Editing an antibody Fv against a DUF2283 domain-containing protein

The starting design was an antibody Fv that lay across its target, a DUF2283 domain-containing protein, with both chains making contact. Every structure and binding effect described here came from prediction, and none was measured.

Target sequence: MNESIEVTYYIKTLEGLFLTNIPKEPSDATYHASRPREYNGLENVNVDWEKHLVVVIETITHKKYKTVSPSELEVIESD

Starting design: VH: EVQLVQSGPELKKPGASVKVSCKASGYTFTDHAINWVRQAPGQGLEWMGWIETDDGEPTYADDFKGRFVFSLDTSVSTAYLQISSLKAEDTAVYYCERLSETSNWGQGTLVTVSS VL: DIQVTQSPSSLSASVGDRVTITCITSTDVDSFLNWYQQKPGKVPKLLISGGSRLKPGVPSRFSGSGSGTDFTLTISSLQPEDVATYYCLQVGPDYRTFGQGTKVEIK

Predicted structure:
Amino acid sequence: MNESIEVTYYIKTLEGLFLTNIPKEPSDATYHASRPREYNGLENVNVDWEKHLVVVIETITHKKYKTVSPSELEVIESD
Amino acid sequence: EVQLVQSGPELKKPGASVKVSCKASGYTFTDHAINWVRQAPGQGLEWMGWIETDDGEPTYADDFKGRFVFSLDTSVSTAYLQISSLKAEDTAVYYCERLSETSNWGQGTLVTVSS
Amino acid sequence: DIQVTQSPSSLSASVGDRVTITCITSTDVDSFLNWYQQKPGKVPKLLISGGSRLKPGVPSRFSGSGSGTDFTLTISSLQPEDVATYYCLQVGPDYRTFGQGTKVEIK
């Protein structure tokens, strides 16, 4: 398959701040104005969810394959 | 309680420099960025930028890249705004704000630049 | 850069009137727009975050609506203590932009 999809998340306050840790409880949460952290899942993130929004990030990877002879590559001719 | 206390008013001549302080209390200083906002007399609010308080990395709005420098002294929980080569148009109230869900503001510092 | 256009620049209304202030952003900001109130001689106060979330202690006559590019602050029944300049603020990841402000006065 030449295509894959990976889902990750940013977590932001309603005021636009990025959550940057995995808090054990809401009072442990840390925030930055501009340094987003990508989360792979939300189940271990302990925040007051009424005060946050989740930005869903879908990363789509497409692979294209092209077979060439070595003489068609600039790097190989230099060595 | 969260408090941001700014330094007092400044009267300066063109070409001088000024350093405004913003002393924070009532929270862990390094957990929240400090925002800087300018308001010229009779004018609206202008976002100047912020400084991340864990490592001191600043972000400046385009109009404030140059003569405006944000800095910190984390040992005294204080953020600073320094303005060099002051111009008359720098006359304004300068606010610091803790970037948080509660949005806590300093009382403002009037900087007046006149010959 | 995201442009923020706030209208009107000023208005005058009677006590009890419904007041509406709009902000339009040049690009889609999802729900990331805040509203501030600044009374004369006072520091700005955050009223609404996330386009519509009223902050604790803010009277229920204030409400915010909209998403994307078009946002509205409504005062359902204007009171004398609501005399202030109101600002919207788009809150992006790299920068923030205030609207020009709306001065609200009582007739």

Numbering is sequential along each chain. The prefixes H: and L: mark the antibody's heavy and light chains, and residues without a prefix belong to the target.

On one side, CDR-H2 met the stretch from H32 to R35, offering a cluster of acidic side chains to the arginine. On the other, the light chain surrounded the turn at L14 and E15, where L:K55 formed a salt bridge with the glutamate. Between them, CDR-H3 reached L17 and K51. Each variant was made from the best design so far, the parent, and compared with it.

1. We began with H:L99Y/L:V91F. The CDR-H3 leucine rested against L17, while the CDR-L3 valine only grazed K12, E15 and G16. Predicted binding was greatly reduced, and the starting design remained the parent. The variant could not be placed reliably on the target. Two aromatic rings may have been too bulky here, though either could have been responsible.

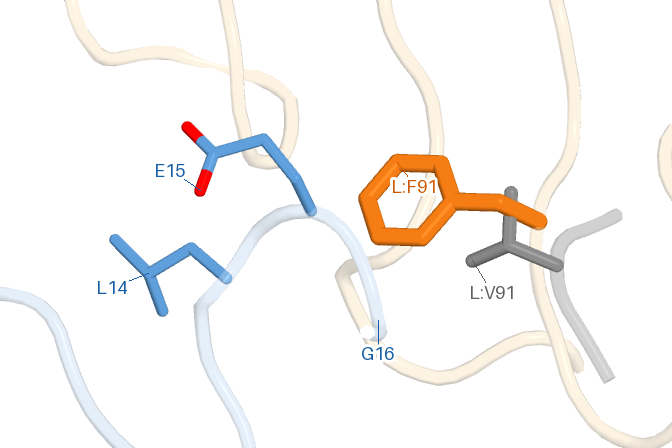
L:V91F is shown near L14, E15 and G16, with the old side chain gray, the new one orange and the target's residues blue. Dashes in these pictures mark polar contacts in a single prediction; the text follows the consensus of the predictions, so the two can differ.

2. Next came H:E52Q/L:S49L. The CDR-H2 glutamate lay against H32 and hydrogen-bonded to the backbone of A33 and S34. The framework serine touched L14 and hydrogen-bonded to E15. The pair was predicted to be very harmful and was dropped. No trustworthy binding geometry emerged. Glutamine is a weaker hydrogen-bond acceptor than glutamate, and leucine has no hydroxyl, so both polar sites may have suffered.

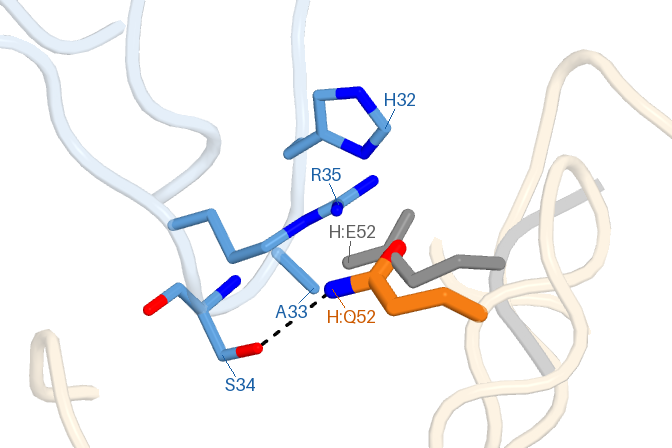
H:E52Q is shown with H32, A33, S34 and R35.

3. H:E52D/H:E57L changed the same backbone-binding glutamate, along with a CDR-H2 neighbor that formed a salt bridge with R35. This reduced predicted binding, so the parent stayed. The variant's position was uncertain. Aspartate keeps the charge but may have fallen short of the backbone, while leucine offers the arginine no polar partner.

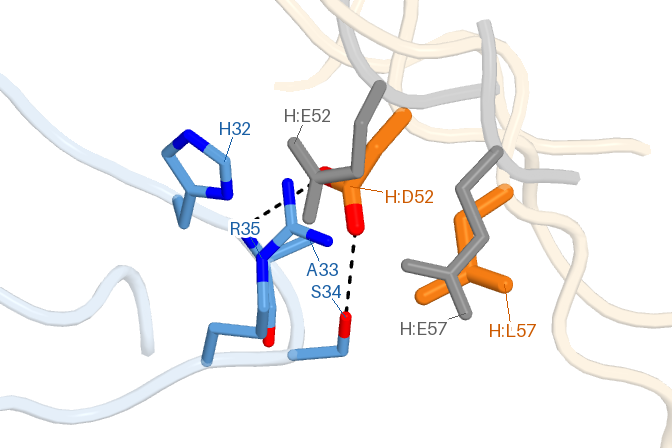
H:E52D and H:E57L appear beside H32, A33, S34 and R35.

4. In L:F32Y/L:S49F, the edits fell on the CDR-L1 phenylalanine that contacted K12, G16 and L53, and on the serine bonded to E15. Predicted binding was sharply reduced, and neither edit was kept. There was no dependable model of the complex. Both edits added bulk around the target's turn, which may have crowded it.

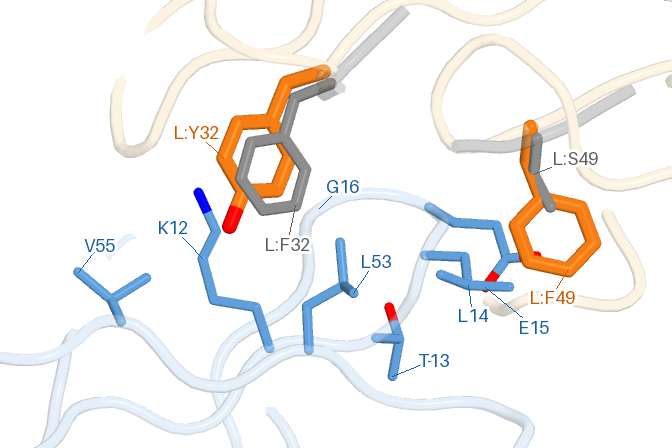
L:F32Y and L:S49F, laid onto the parent's pose, are shown with K12 through G16, L53 and V55.

5. H:E52N/H:E101K again replaced the glutamate that held the A33 and S34 backbone. It also replaced a CDR-H3 glutamate that paired with K51 but sat near the like-charged E15. The combination was predicted to be highly harmful and was set aside. Its placement was unresolved. Lysine might suit E15, but it would be expected to repel K51, and asparagine lacks both the reach and the charge of glutamate.

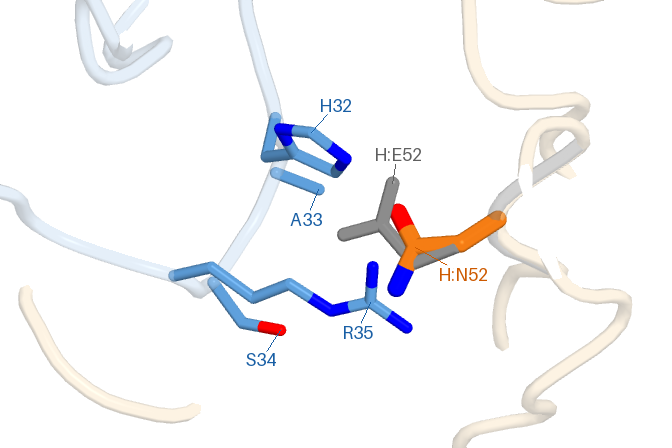
H:E52N, laid onto the parent's pose, is shown with H32 through R35.

6. H:T102D/L:V91A combined a CDR-H3 position that had no lasting target contact with the valine that skimmed K12, E15 and G16. Predicted binding was improved, and this variant became the parent. The aspartate made no steady contact either, and the alanine still touched only lightly. Nearby, however, L:N34 gained a hydrogen bond to the E15 backbone, and L:R96 now bonded to the G16 backbone. The smaller side chain may have let the turn settle, but the two edits were not tested separately.

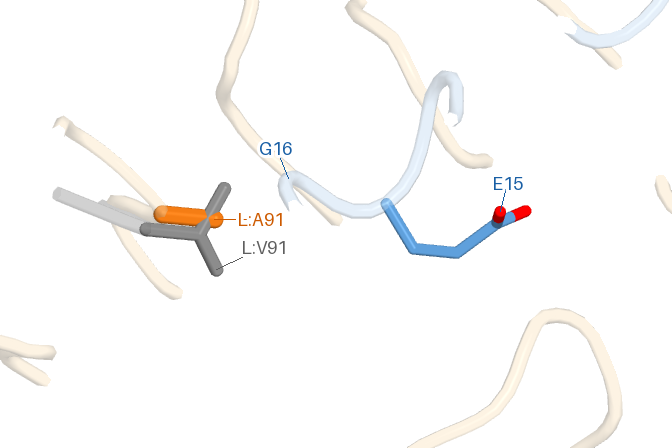
L:V91A is shown next to E15 and G16.

7. We then come to H:T59S/L:R96Y. The CDR-H2 threonine brushed S34, and the CDR-L3 arginine donated its hydrogen bond to the G16 backbone. The edits were predicted to be harmful and were not retained. The serine lost touch with the target, and the tyrosine only grazed L17. Although L:P93 came to rest against F18, that apparently did not make up for the lost backbone bond.

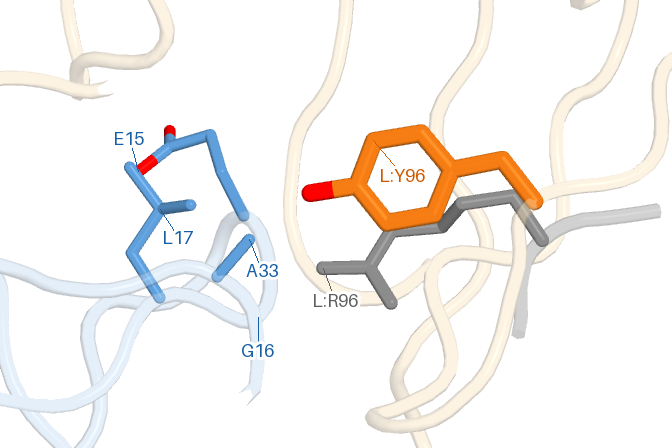
L:R96Y appears with E15, G16, L17 and A33.

8. L:F32Y/L:A91S added a hydroxyl both to the ring contacting K12, G16 and L53 and to the alanine lying lightly against the turn. The result was a large reduction in predicted binding, leaving the parent in place. The complex could not be modelled with confidence. Hydroxyls are costly to bury without partners, which might explain the loss at either position.

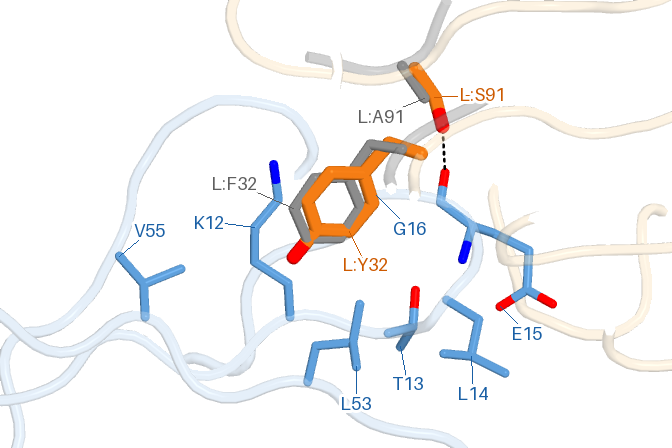
L:F32Y and L:A91S are shown with K12 through G16, L53 and V55.

9. L:S31R replaced a CDR-L1 serine that made only glancing contact with L53. On its own, this edit was predicted to be helpful, and it was carried forward. The arginine lay against L53, probably using the hydrocarbon part of its long side chain. Across the interface, H:D31 gained contact with T30 and a backbone-to-backbone hydrogen bond with Y31, while H:H32 met Y31. This suggested that the whole Fv had shifted its seating.

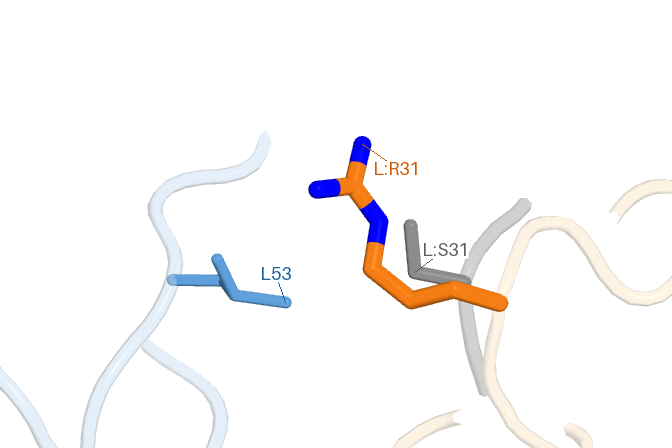
L:S31R is shown beside L53.

10. H:E57Q removed the charge from a glutamate that both lay against R35 and formed a salt bridge with it. Predicted binding was essentially unchanged, and the parent was kept. Glutamine preserved the contact without the salt bridge. That charge therefore seemed dispensable, perhaps because H:D54 and H:D55 remained nearby.

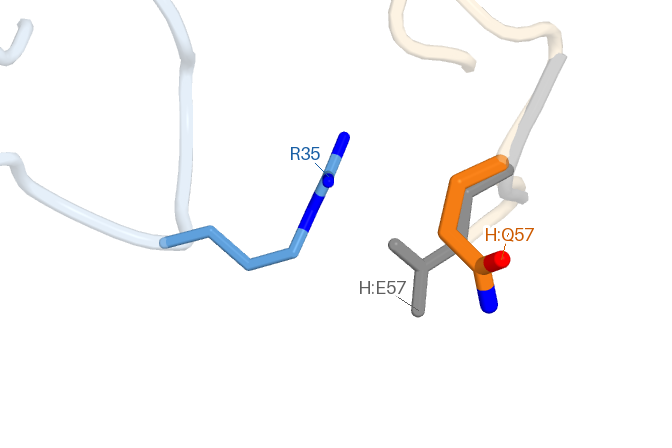
H:E57Q is shown beside R35.

11. H:S100T added a methyl group to a CDR-H3 serine that lightly touched E15 and L17. The edit reduced predicted binding and was discarded. Threonine made the same faint contacts, but CDR-H1 lost its hold on T30 and Y31. The branched side chain may have nudged the loop or the seating of the Fv, though its own contacts did not explain the loss.

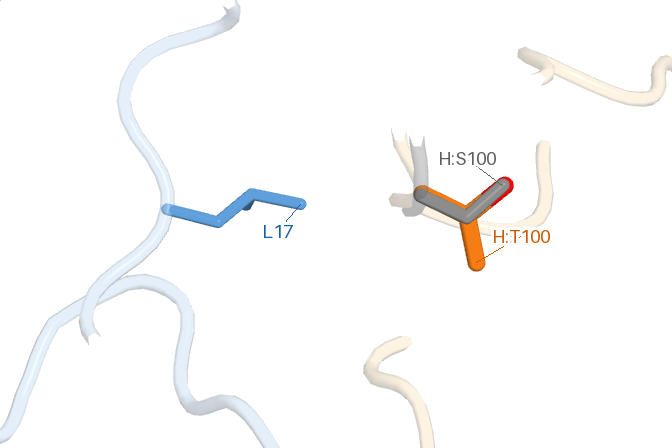
H:S100T appears next to L17.

12. H:E52Y changed the CDR-H2 glutamate alone. In this parent it contacted H32 and A33, and hydrogen-bonded to the A33 and S34 backbone and the S34 side chain. Tyrosine was predicted to be severely harmful, so glutamate stayed. No reliable arrangement was found. A large neutral ring probably could not reproduce the bonds made by a compact carboxylate.

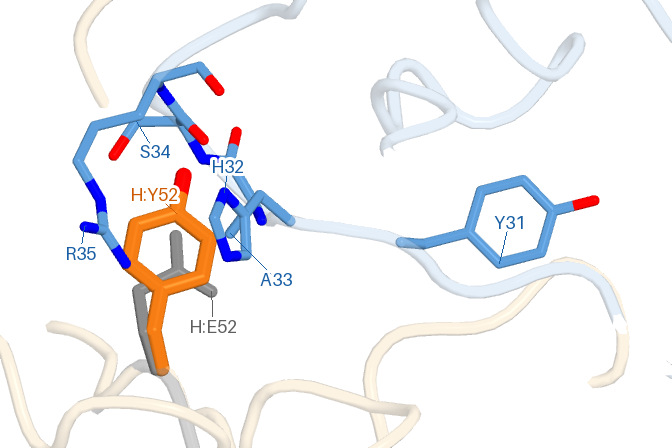
H:E52Y, laid onto the parent's pose, is shown with Y31 through R35.

13. L:N34S/L:S49N exchanged the side chains of two partners of E15: the CDR-L1 asparagine bonded to its backbone and the framework serine bonded to its side chain. Predicted binding was strongly reduced, and the parent stood. Both new residues hydrogen-bonded to the E15 side chain, and L:R96 gained a bond to its backbone. However, the backbone bond from position L:34 was gone, as were the CDR-H1 contacts with T30 and Y31. Satisfying E15 locally may have displaced the other side of the interface.

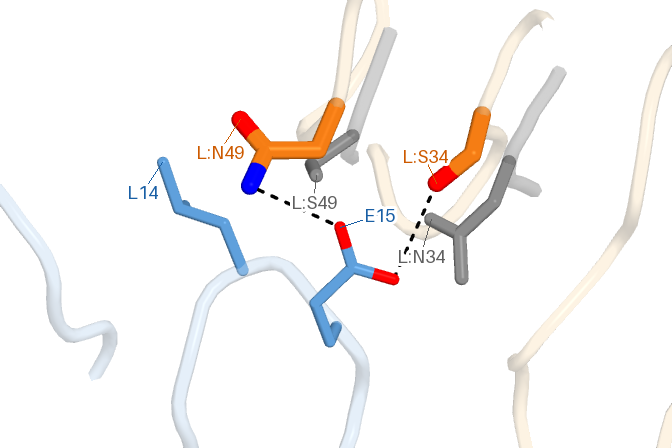
L:S49N and L:N34S are shown with L14 and E15.

14. H:E101R/L:R96N altered the glutamate paired with K51 and the arginine bonded to the G16 backbone. Together they were predicted to be very harmful, and neither was adopted. The new arginine contacted T13, E15 and K51, bringing two positive charges close, while the asparagine made no stable contact. CDR-H1 also lost Y31, and H:E52 lost its close contact with A33. Charge repulsion and the missing backbone bond were both plausible causes.

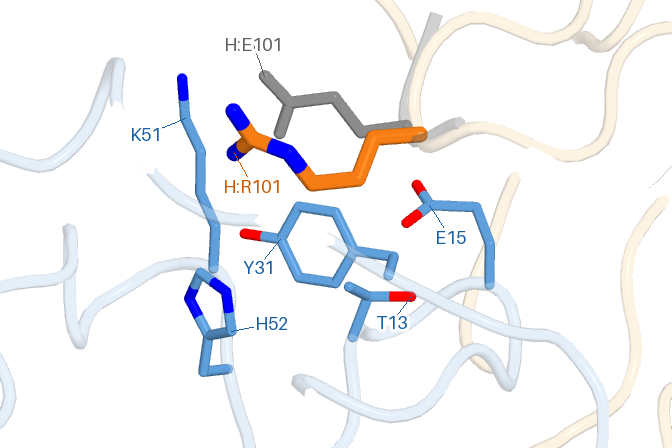
H:E101R is shown among T13, E15, Y31, K51 and H52.

15. H:D31E/L:S49N lengthened the CDR-H1 aspartate that touched T30 and bonded through its backbone to Y31, and again replaced the serine at L14 and E15. A large reduction in predicted binding followed, and the parent was retained. The variant's placement was too uncertain to interpret. L:S49N was shared with variant 13, making it a suspect, but it was never tested alone.

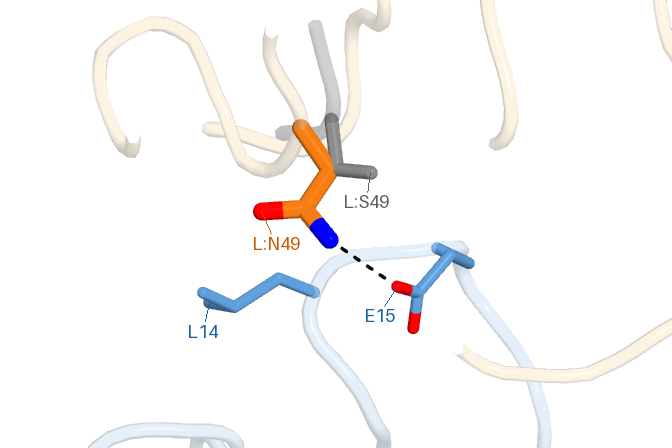
L:S49N appears beside L14 and E15.

16. H:A33Q/H:T59I enlarged two residues with only slight contacts, the CDR-H1 alanine near Y31 and A33 and the threonine near S34. These edits were predicted to be highly harmful and were left behind. No convincing complex was obtained. A light contact need not mean spare room, and either side chain may have pushed this stretch of the target away.

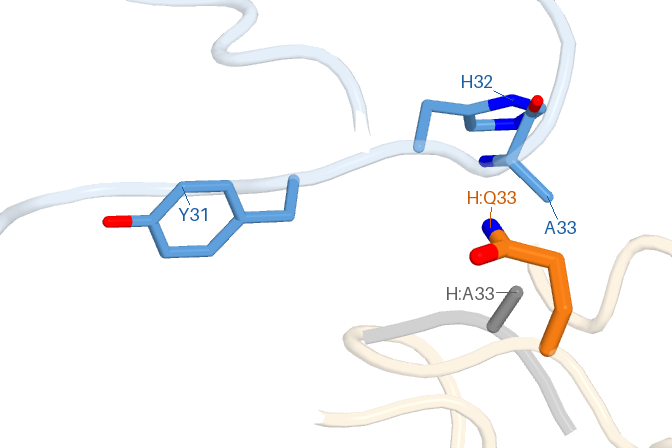
H:A33Q is shown with the target's Y31, H32 and A33.

17. H:D31Q/L:P93Y changed the aspartate at T30 and Y31, together with a CDR-L3 proline that by now had no consistent target contact. Predicted binding was improved, and the variant became the parent. Glutamine kept the earlier contacts, lay against A29, and hydrogen-bonded to the backbone of S27, D28 and A29. H:D54 lost its salt bridge with R35, and L:F32 lost contact with G16. An amide can donate to backbone carbonyls as a carboxylate cannot, so glutamine was the likelier contributor. The tyrosine made no steady contact, but an indirect effect could not be excluded.

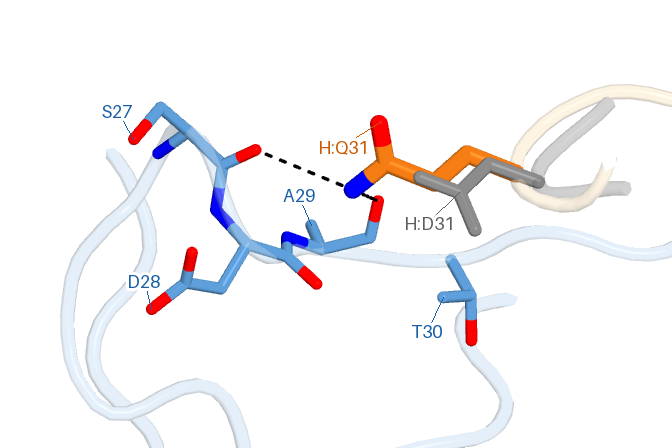
H:D31Q is shown with S27, D28, A29 and T30.

18. H:D54N/H:D55Q neutralized two CDR-H2 aspartates, the first touching and hydrogen-bonding to H32 and the second paired with R35. Predicted binding was greatly reduced, so the parent stayed. Asparagine kept the H32 interactions, but glutamine no longer engaged the target. H:E52 also lost its bonds to S34 and its close contact with A33, although L:F32 regained G16. Removing both charges probably loosened the whole loop.

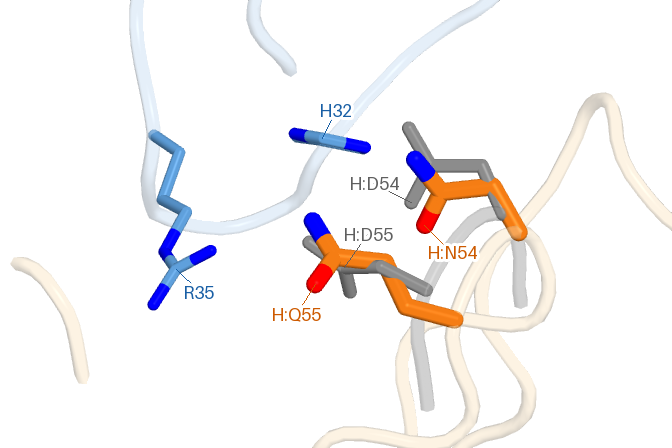
H:D54N and H:D55Q are shown with H32 and R35.

The best design overall was variant 17, carrying H:D31Q, H:T102D, L:S31R, L:V91A and L:P93Y. Its predicted binding was greatly improved over the start, and its interface was modelled with confidence.

Final design: VH: EVQLVQSGPELKKPGASVKVSCKASGYTFTQHAINWVRQAPGQGLEWMGWIETDDGEPTYADDFKGRFVFSLDTSVSTAYLQISSLKAEDTAVYYCERLSEDSNWGQGTLVTVSS VL: DIQVTQSPSSLSASVGDRVTITCITSTDVDRFLNWYQQKPGKVPKLLISGGSRLKPGVPSRFSGSGSGTDFTLTISSLQPEDVATYYCLQAGYDYRTFGQGTKVEIK

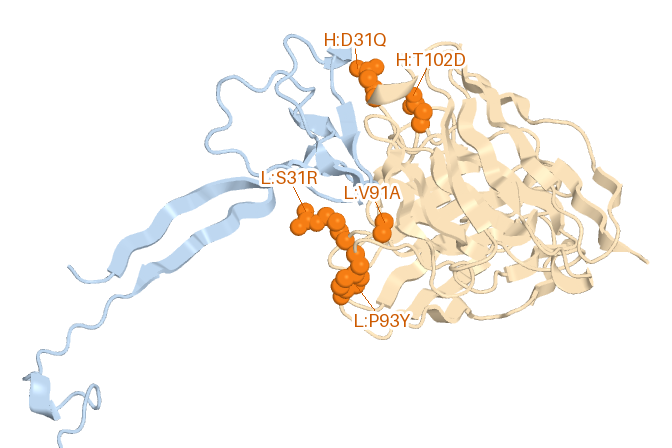
The whole final complex is shown with the target pale blue, the binder pale orange and side chains that differ from the start as orange spheres.

So what did this target want from a binder? Along S27 to R35, the predictions favored polar groups that reached the backbone: an amide at H:31 and a glutamate at H:52. H:H32 lay against Y31 and H:W50 against A33. Acidic residues at H:54 and H:55 were favored as a pair near H32 and R35, whereas H:57 tolerated a neutral amide.

Around L14 to G16, the favored arrangement was a small serine at L:49, an alanine at L:91, a lysine at L:55 for the charge of E15, and backbone hydrogen bonds from L:N34, L:G50 and L:R96. H:L99 covered L17, L:F32 and the long side chain of L:R31 covered L53, and H:E101 supplied a negative charge for K51.

The predictions argued against tyrosine at H:52 and threonine at H:100, each tested alone. From paired edits, and so less certainly, they also discouraged other replacements of H:E52, a positive charge facing K51, loss of L:R96, tyrosine at L:32, and added bulk at L:49, L:91, H:33, H:59 or H:99.